# Side-chain edits in a minibinder against a putative pterin-4-alpha-carbinolamine dehydratase

The target is a putative pterin-4-alpha-carbinolamine dehydratase from Actinomycetes.

Target sequence: MPELLSDAQIDEAMADLKDWRREGNTLRRTVEAYDFPTAIRILDAVAVETEKLGHHPDVDLRYKTLHFSLTTHSVGGLTVLDTELAHRIETAAGSYVRAHE

Starting binder sequence: GPPPRIYRVEFLDDNLTDEEVADRVRAALRKARAEGYDIVEIIFRSFKYFKVLLDVLLELGPLLSPDDDDEDDPNWPPVRIKFANN

Modelled complex:
């Protein structure tokens, strides 16, 4: 079971996650896809990564907009699983942003 | 203000077929819209059932899109997706 990150460790991790924000014990990211099918493709790509990692986001899907919320519920806060998942979400979403440039 | 009305559906057991999961997702979305729920919350344990959800959402996509009246107010409530063993 991974351990809770300290505030300093979280601040350090957030330096490389510029589009993410910390709200208490949760990391949040909003991604607006080009269209609804693209939002679903982002979710599909994220799902593949979540299975590999064994860690999943909470996702609020509002048409083409995705609101990701990351926390490790079993320990009641943020762990390395949350920061790693955030990087994997950026990679998955980034590939679809570049495809539409 | 009052808390949002959440219609919650859980797929925690692996004893359903893909068709049964799809039917329950469609029914949940339709019921939540008809009864004015603010959010449909769907909780999964299985990646397989999550993929069924995504297929249903693509199928219903034309019905889920904002109509001509409001891009930020779709015909269906937001879908909140969670995994039980996170």
């Amino acid at each position: 079971m991974p351990e809770l990150l300290s505030d300093a460790q979280i601040d350090e991790a957030m330096a490389d996650l510029k589009d993410w924000r910390r709200e208490g014990n949760t990391l949040r990211r909003t991604v607006e896809a080009y269209d609804f099918p693209t939002a679903i493709r982002i979710l599909d790509a994220v799902a593949v990564e979540t299975e590999k990692l064994g860690h999943h986001p909470d996702v609020d899907l509002r048409y083409k907009t995705l609101h990701f919320s990351l926390t490790t519920h079993s320990v009641g806060g943020l762990t390395v699983l949350d920061t790693e998942l955030a990087h994997r979400i950026e990679t998955a979403a980034g590939s679809y942003v570049r495809a539409h440039e | 203000g009052p808390p949002p009305r959440i219609y919650r559906v859980e797929f925690l057991d692996d004893n359903l077929t893909d068709e049964e999961v799809a039917d329950r997702v469609r029914a949940a979305l339709r019921k939540a819209r008809a009864e004015g729920y603010d959010i449909v919350e769907i909780i999964f344990r299985s990646f397989k059932y999550f993929k069924v959800l995504l297929d249903v959402l693509l199928e219903l996509g034309p019905l889920l899109s904002p109509d001509d009246d409001d891009e930020d107010d779709p015909n269906w409530p937001p879908v909140r997706i969670k995994f039980a063993n996170n």

All structures and binding effects described here are computed, not measured, and may be mistaken.

## Step 1. Phe47 to Leu and Pro78 to Gly

It would seem that editing the binder's Phe47 to Leu and Pro78 to Gly leaves predicted affinity higher than in the starting design. In the binder's second helix, Leu47 rests against target Ala47 and Glu51 as the phenylalanine did, so this contact needs no ring. In the third strand, Pro78 lay against target Arg62, whereas Gly78 only grazes target Leu61 and Arg62.

The contacts show no obvious gain. Removing proline may ease the strand's pairing with the target, but neither edit is tested alone. Both are carried forward in the incumbent, the best design so far.

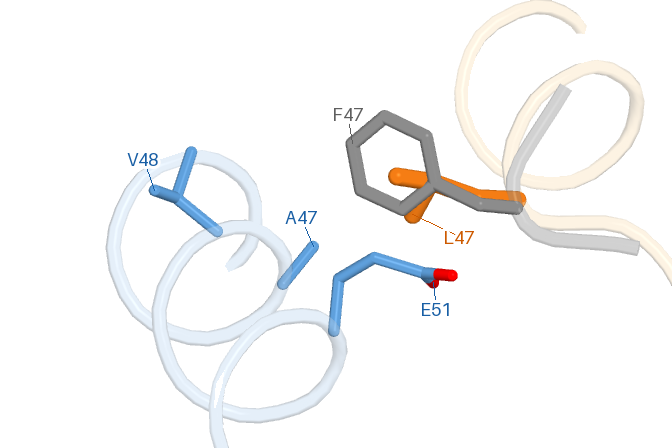
Phe47 to Leu beside target Ala47, Val48 and Glu51, with the old side chain gray, the new one orange and target residues blue. Each close-up shows one of several predicted models, with close polar atoms joined by dashes; the text counts only contacts that most of the models share.

## Step 2. Asp67 to Pro and Gly78 to Arg

The computed effect of Asp67 to Pro with Gly78 to Arg is unfavorable for binding. Loop position 67 makes no lasting contact in either form. Arg78 reaches target Arg62, bringing like charges together, and binder Leu64 leaves target Phe36. Repulsion is a plausible cause, although a stiffer loop could also contribute. The incumbent stays.

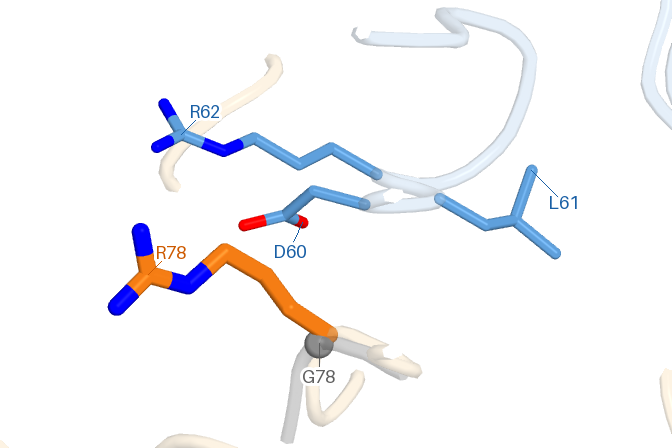
Gly78 to Arg beside target Asp60, Leu61 and Arg62.

## Step 3. Lys51 to Arg and Leu54 to Tyr

Under Lys51 to Arg and Leu54 to Tyr, both in the second helix, modelled affinity moves downward. Arg51 preserves the salt bridge to target Asp44. Tyr54 still meets target Ile40 and Asp44 but misses target Leu43, which the leucine reached. Binder Leu64 loses target Phe36, while binder Trp76 and Val79 gain contacts.

The larger, polar-tipped tyrosine probably fits the target helix less well than leucine, though the arginine may share responsibility. Neither edit is kept.

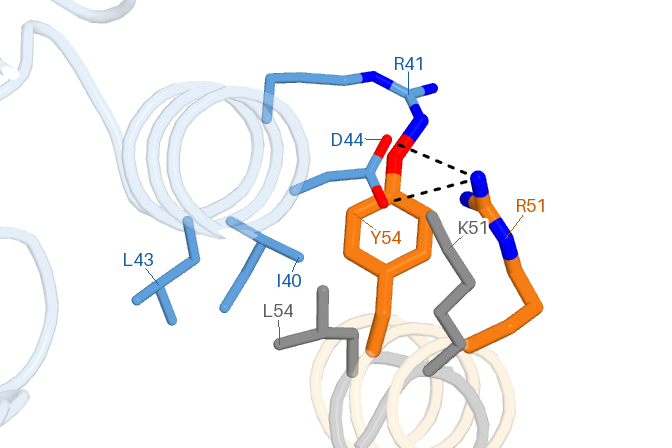
Leu54 to Tyr and Lys51 to Arg beside target Ile40, Arg41, Leu43 and Asp44.

## Step 4. Gly61 to Glu and Phe83 to Trp

Gly61 to Glu with Phe83 to Trp yields a binder predicted to grip the target more firmly than the incumbent. Gly61, in the second helix, hardly reached target Phe36 and Tyr63. Glutamate lies against both and hydrogen-bonds to the tyrosine. In the third strand, Trp83 keeps the phenylalanine's contact with target His56.

Binder Leu58, Trp76 and Val79 pick up target Phe36, Arg62 and Leu61 respectively, while binder Arg80 loses a salt bridge to target Asp60. Filling the space beside the glycine is a reasonable explanation, but the edits are not separated. Both enter the incumbent.

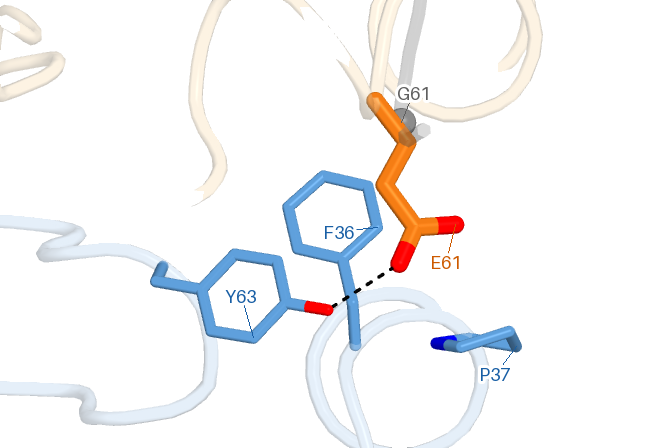
Gly61 to Glu beside target Phe36, Pro37 and Tyr63.

## Step 5. Val79 to Asp

Val79 to Asp appears to leave predicted affinity lower. The backbone hydrogen bond from this strand position to target Leu61 survives, but the side-chain packing against that leucine disappears. A carboxylate is costly to withdraw from water and gains little beside a hydrocarbon, which likely explains the decline. Gains elsewhere, including the restored bridge from binder Arg80 to target Asp60, do not compensate. Valine remains.

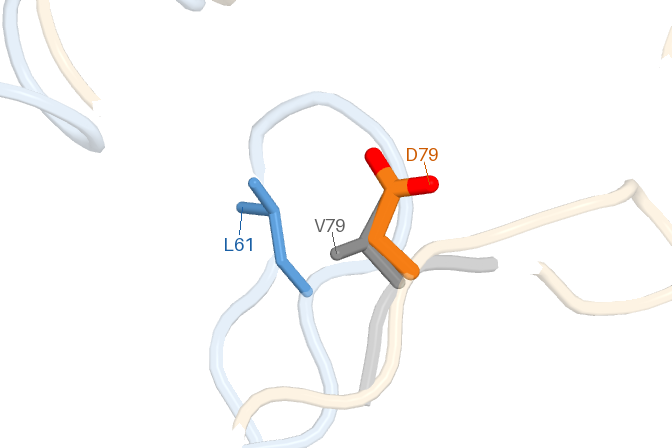
Val79 to Asp beside target Leu61.

## Step 6. Val79 to Ile and Trp83 to Phe

The modelled effect of Val79 to Ile with Trp83 to Phe is about neutral for binding. Unlike aspartate, isoleucine retains both the backbone bond and the nonpolar contact with target Leu61. Phe83 still meets target His56. Binder Arg80 regains its salt bridge as binder Trp76 loses target Arg62.

Unless the edits offset each other, tryptophan offers little over phenylalanine here, which points tentatively to Glu61 in step 4. The incumbent is unchanged.

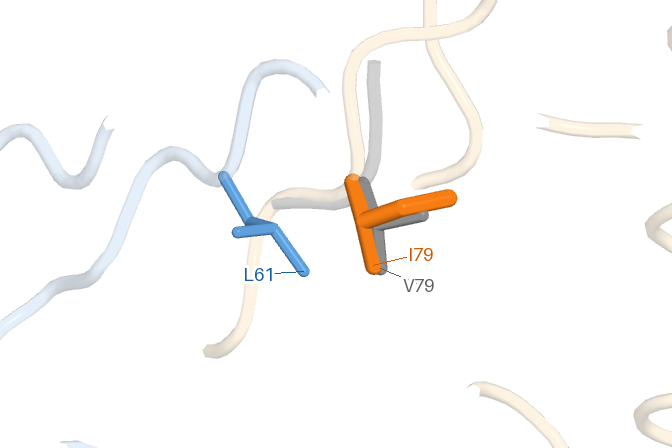
Val79 to Ile beside target Leu61.

## Step 7. Ser65 to Trp

Under Ser65 to Trp, expected affinity scarcely moves. The loop serine touched target Tyr63, and the indole extends to target Phe36 as well. However, binder Leu64 loses target Phe36 and binder Pro66 loses target Tyr63, among other adjustments. The large ring seems to take over its neighbors' contacts for no net benefit. Serine stays.

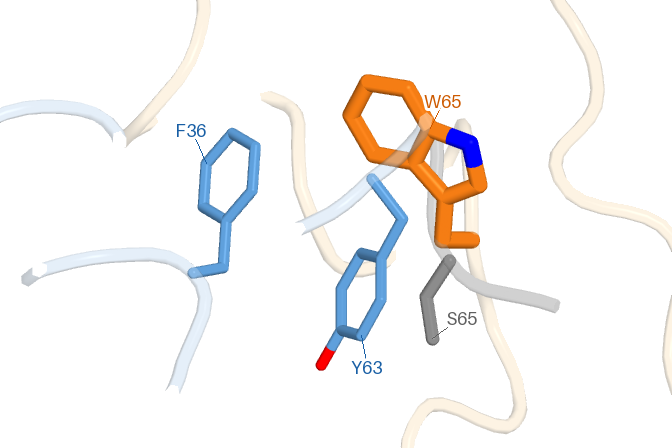
Ser65 to Trp beside target Phe36 and Tyr63.

## Step 8. Leu64 to Ala

Leu64 to Ala yields a binder computed to hold the target about as firmly as the incumbent. Leucine, at the end of the second helix, leaned on target Phe36, while alanine has no stable partner. Binder Leu58 also loses target Phe36 and binder Glu61 loses target Tyr63, while binder Asn86 gains a backbone hydrogen bond to target His73. The lost contacts may be minor, or the new bond may offset them. The edit is not adopted.

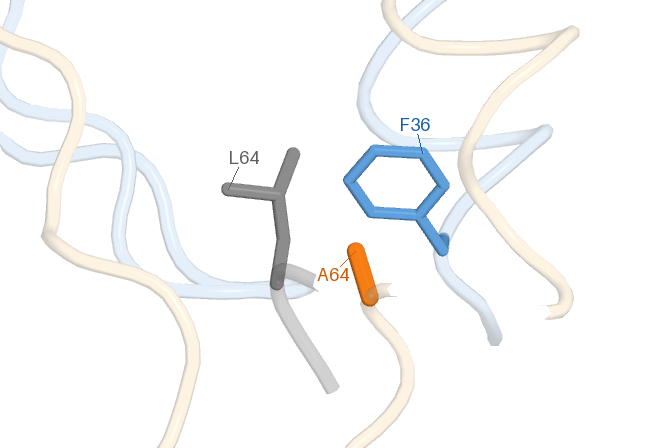
Leu64 to Ala beside target Phe36.

## Step 9. Trp76 to Tyr

It would seem that Trp76 to Tyr leaves modelled affinity higher. The loop tryptophan rested on target Arg62. Tyrosine contacts both target Arg62 and Tyr63, and its backbone hydrogen-bonds to the arginine. The backbone of binder Pro74 does likewise, and binder Arg80 packs against target Asp60 and forms a salt bridge with it.

The smaller ring may let the loop settle around the target arginine. The benefit comes even though binder Glu61 loses target Tyr63 and binder Val79 loses its packing with target Leu61. This edit stands alone, so it earns the credit, and Tyr76 joins the incumbent.

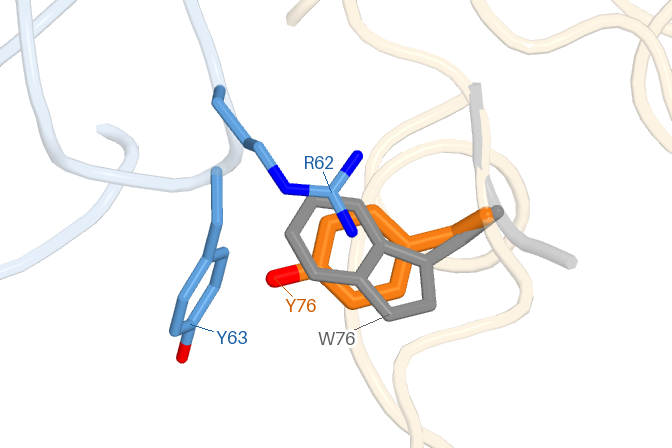
Trp76 to Tyr beside target Arg62 and Tyr63.

## Step 10. Leu58 to Pro and Arg80 to Lys

The predicted effect of Leu58 to Pro with Arg80 to Lys is strongly unfavorable for binding. Leu58 covered target Pro37 and Ile40, and proline holds neither. Lys80 gives up the arginine's salt bridge and packing with target Asp60 and sits near the positive charge of target Arg62.

The whole binder shifts, parting its Phe50 from target Ala47 and its Lys51 from target Asp44, although some new helix contacts form. Proline lacks the amide hydrogen that a helix needs, making distortion a likely contributor, but both halves of the interface are edited at once. The incumbent stands.

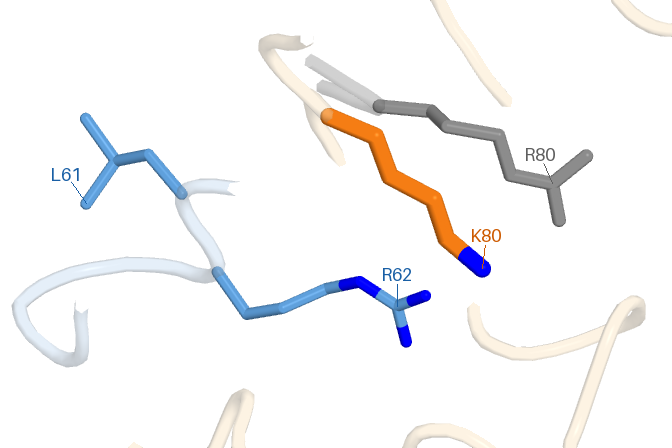
Arg80 to Lys beside target Leu61 and Arg62, with the old binder superimposed on the new pose.

## Step 11. Glu61 to Met and Trp83 to Met

Under Glu61 to Met and Trp83 to Met, computed affinity stays roughly level. Met61 touches target Phe36 as glutamate did, suggesting that side-chain reach matters more here than charge. Met83 keeps target His56 but loses target Pro57, which tryptophan also touches in the incumbent. Binder Leu47 and Lys51 add packing along the target helix. An aromatic ring at position 83 seems dispensable in this combination. Neither edit is carried forward.

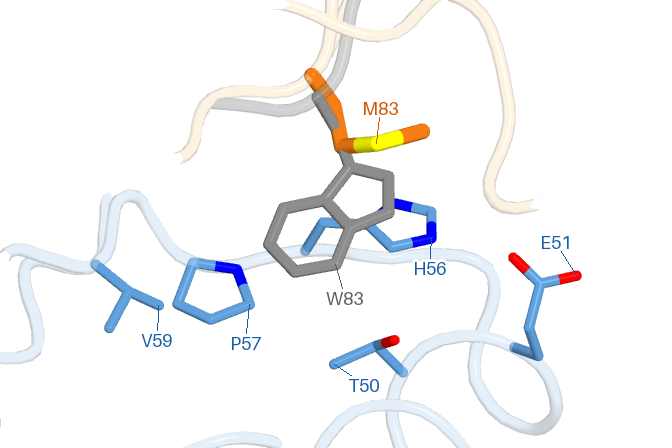
Trp83 to Met beside target Thr50, Glu51, His56, Pro57 and Val59.

## Step 12. Ile43 to Thr

Ile43 to Thr yields a binder expected to grip about as firmly as the incumbent. This position, in the binder's second strand, has no persistent target contact before or after, consistent with the lack of effect. Isoleucine is retained.

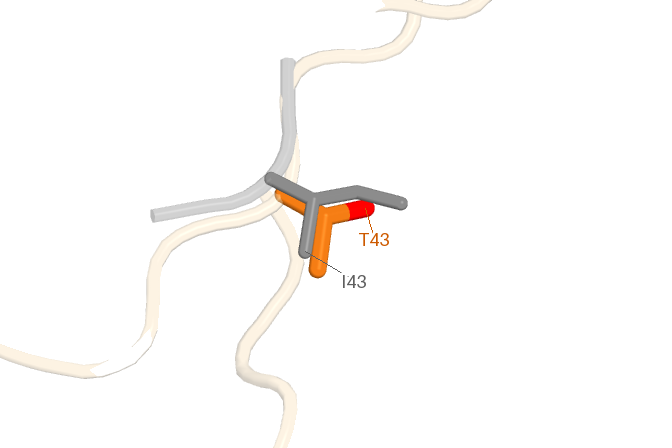
Ile43 to Thr, with no target residue near enough to be drawn.

## Step 13. Leu57 to Met and Leu64 to Asp

Leu57 to Met with Leu64 to Asp appears to leave predicted affinity lower. In the second helix, Met57 extends the leucine's contact with target Ile40 to target Phe36 and Leu61, while Asp64 loses target Phe36. Binder Pro74 and Tyr76 lose their backbone bonds to target Arg62, and binder Arg80 comes close to that like-charged residue.

Alanine at position 64 was tolerated, so losing the leucine is unlikely to be the whole explanation. A charge near the target's aromatic patch, or crowding by methionine, may disturb the binder's loop. Both edits are dropped.

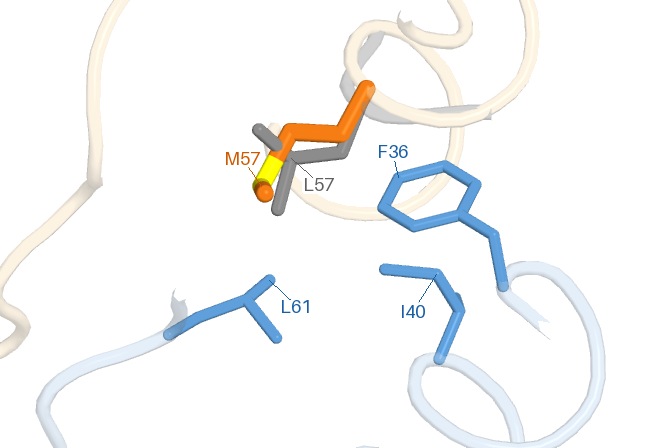
Leu57 to Met beside target Phe36, Ile40 and Leu61.

## Step 14. Pro74 to Gln

For Pro74 to Gln, the computed effect on binding is essentially neutral. Glutamine keeps the loop's backbone bond to target Arg62 and adds a side-chain hydrogen bond to it. The new bond may only repay the cost of displacing water and ordering a more flexible residue. Proline stays.

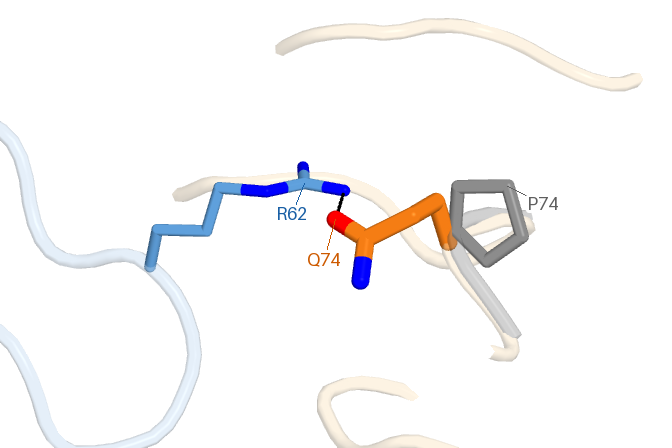
Pro74 to Gln beside target Arg62.

## Step 15. Leu58 to Phe and Glu61 to Gly

Under Leu58 to Phe and Glu61 to Gly, modelled affinity moves sharply downward. Phe58 keeps target Pro37 but loses target Ile40. Gly61 gives up the packing against target Phe36, merely brushing it and target Tyr63. The binder loop's backbone bonds to target Arg62 also vanish, as does the packing of binder Arg80 against target Asp60.

A rigid ring may fit poorly where leucine sat, while glycine removes packing and tends to loosen a helix. Their shares cannot be separated, and the incumbent is kept.

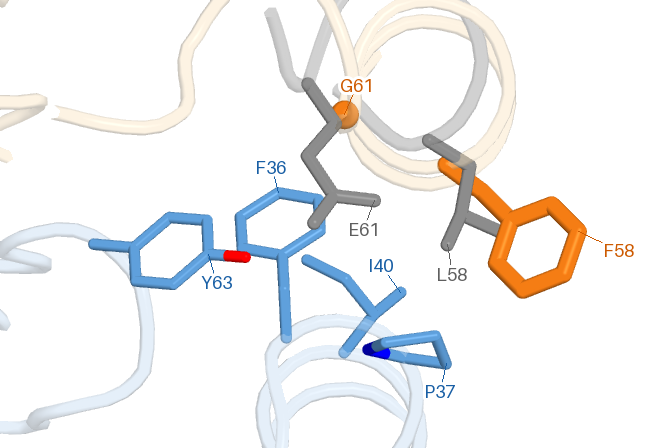
Leu58 to Phe and Glu61 to Gly beside target Phe36, Pro37, Ile40 and Tyr63.

## Step 16. Phe50 to Leu

Phe50 to Leu yields a binder predicted to hold on about as firmly as the incumbent. From the second helix, phenylalanine spans target Leu43 and Ala47, whereas leucine reaches only the alanine. A smaller nonpolar side chain apparently suffices, but it brings no advantage, and Phe50 remains.

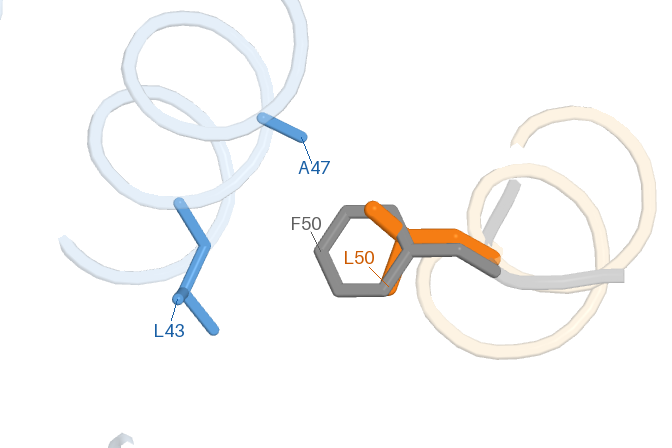
Phe50 to Leu beside target Leu43 and Ala47.

## The highest-ranked design

The best design of the series is the incumbent from step 9: GPPPRIYRVEFLDDNLTDEEVADRVRAALRKARAEGYDIVEIIFRSLKYFKVLLDVLLELEPLLSPDDDDEDDPNYPGVRIKWANN

It carries Phe47 to Leu, Gly61 to Glu, Trp76 to Tyr, Pro78 to Gly and Phe83 to Trp. Its predicted binding is far better than that of the starting design, and its interface is modelled with confidence.

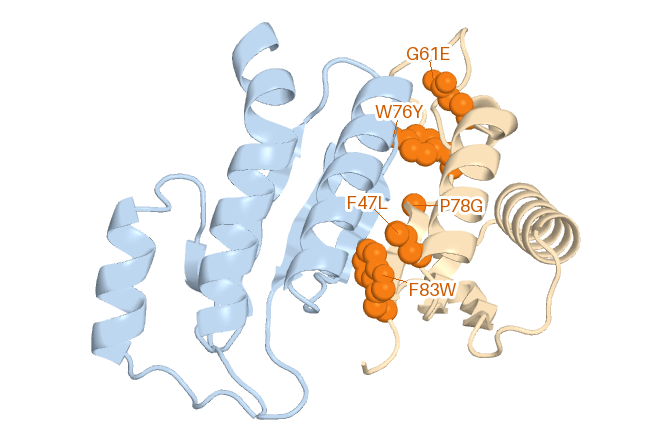
The whole final complex, with the target pale blue, the binder pale orange and the side chains that differ from the start as orange spheres.

## What this target wants from a binder

The predictions favor a largely nonpolar helix face against the target helix. Binder Leu54, Leu57 and Leu58 gather around target Ile40, and binder Lys51 pairs with target Asp44. Leucine is the best-supported choice at positions 54 and 58, although every replacement there came with another edit. Position 61 appears to need a side chain that reaches target Phe36, such as glutamate or methionine. Positions 47, 50 and 64 accept nonpolar residues of differing sizes.

They also favor a strand whose backbone, at binder Val79 and Ile81, pairs with target Leu61 and Val59. The preferred strand has glycine at 78, valine or isoleucine at 79, arginine at 80 facing target Asp60, and a large hydrophobic residue at 83 against target His56. In the preceding loop, tyrosine is favored over tryptophan at 76, with the backbone at 74 and 76 bonding to target Arg62.

The predictions argue against aspartate at 79 and, less certainly because the edits were paired, against proline or phenylalanine at 58, tyrosine at 54, glycine at 61, arginine at 78, and methionine at 57 combined with aspartate at 64. Added contacts alone are a poor guide, since those at positions 65 and 74 bring no predicted gain.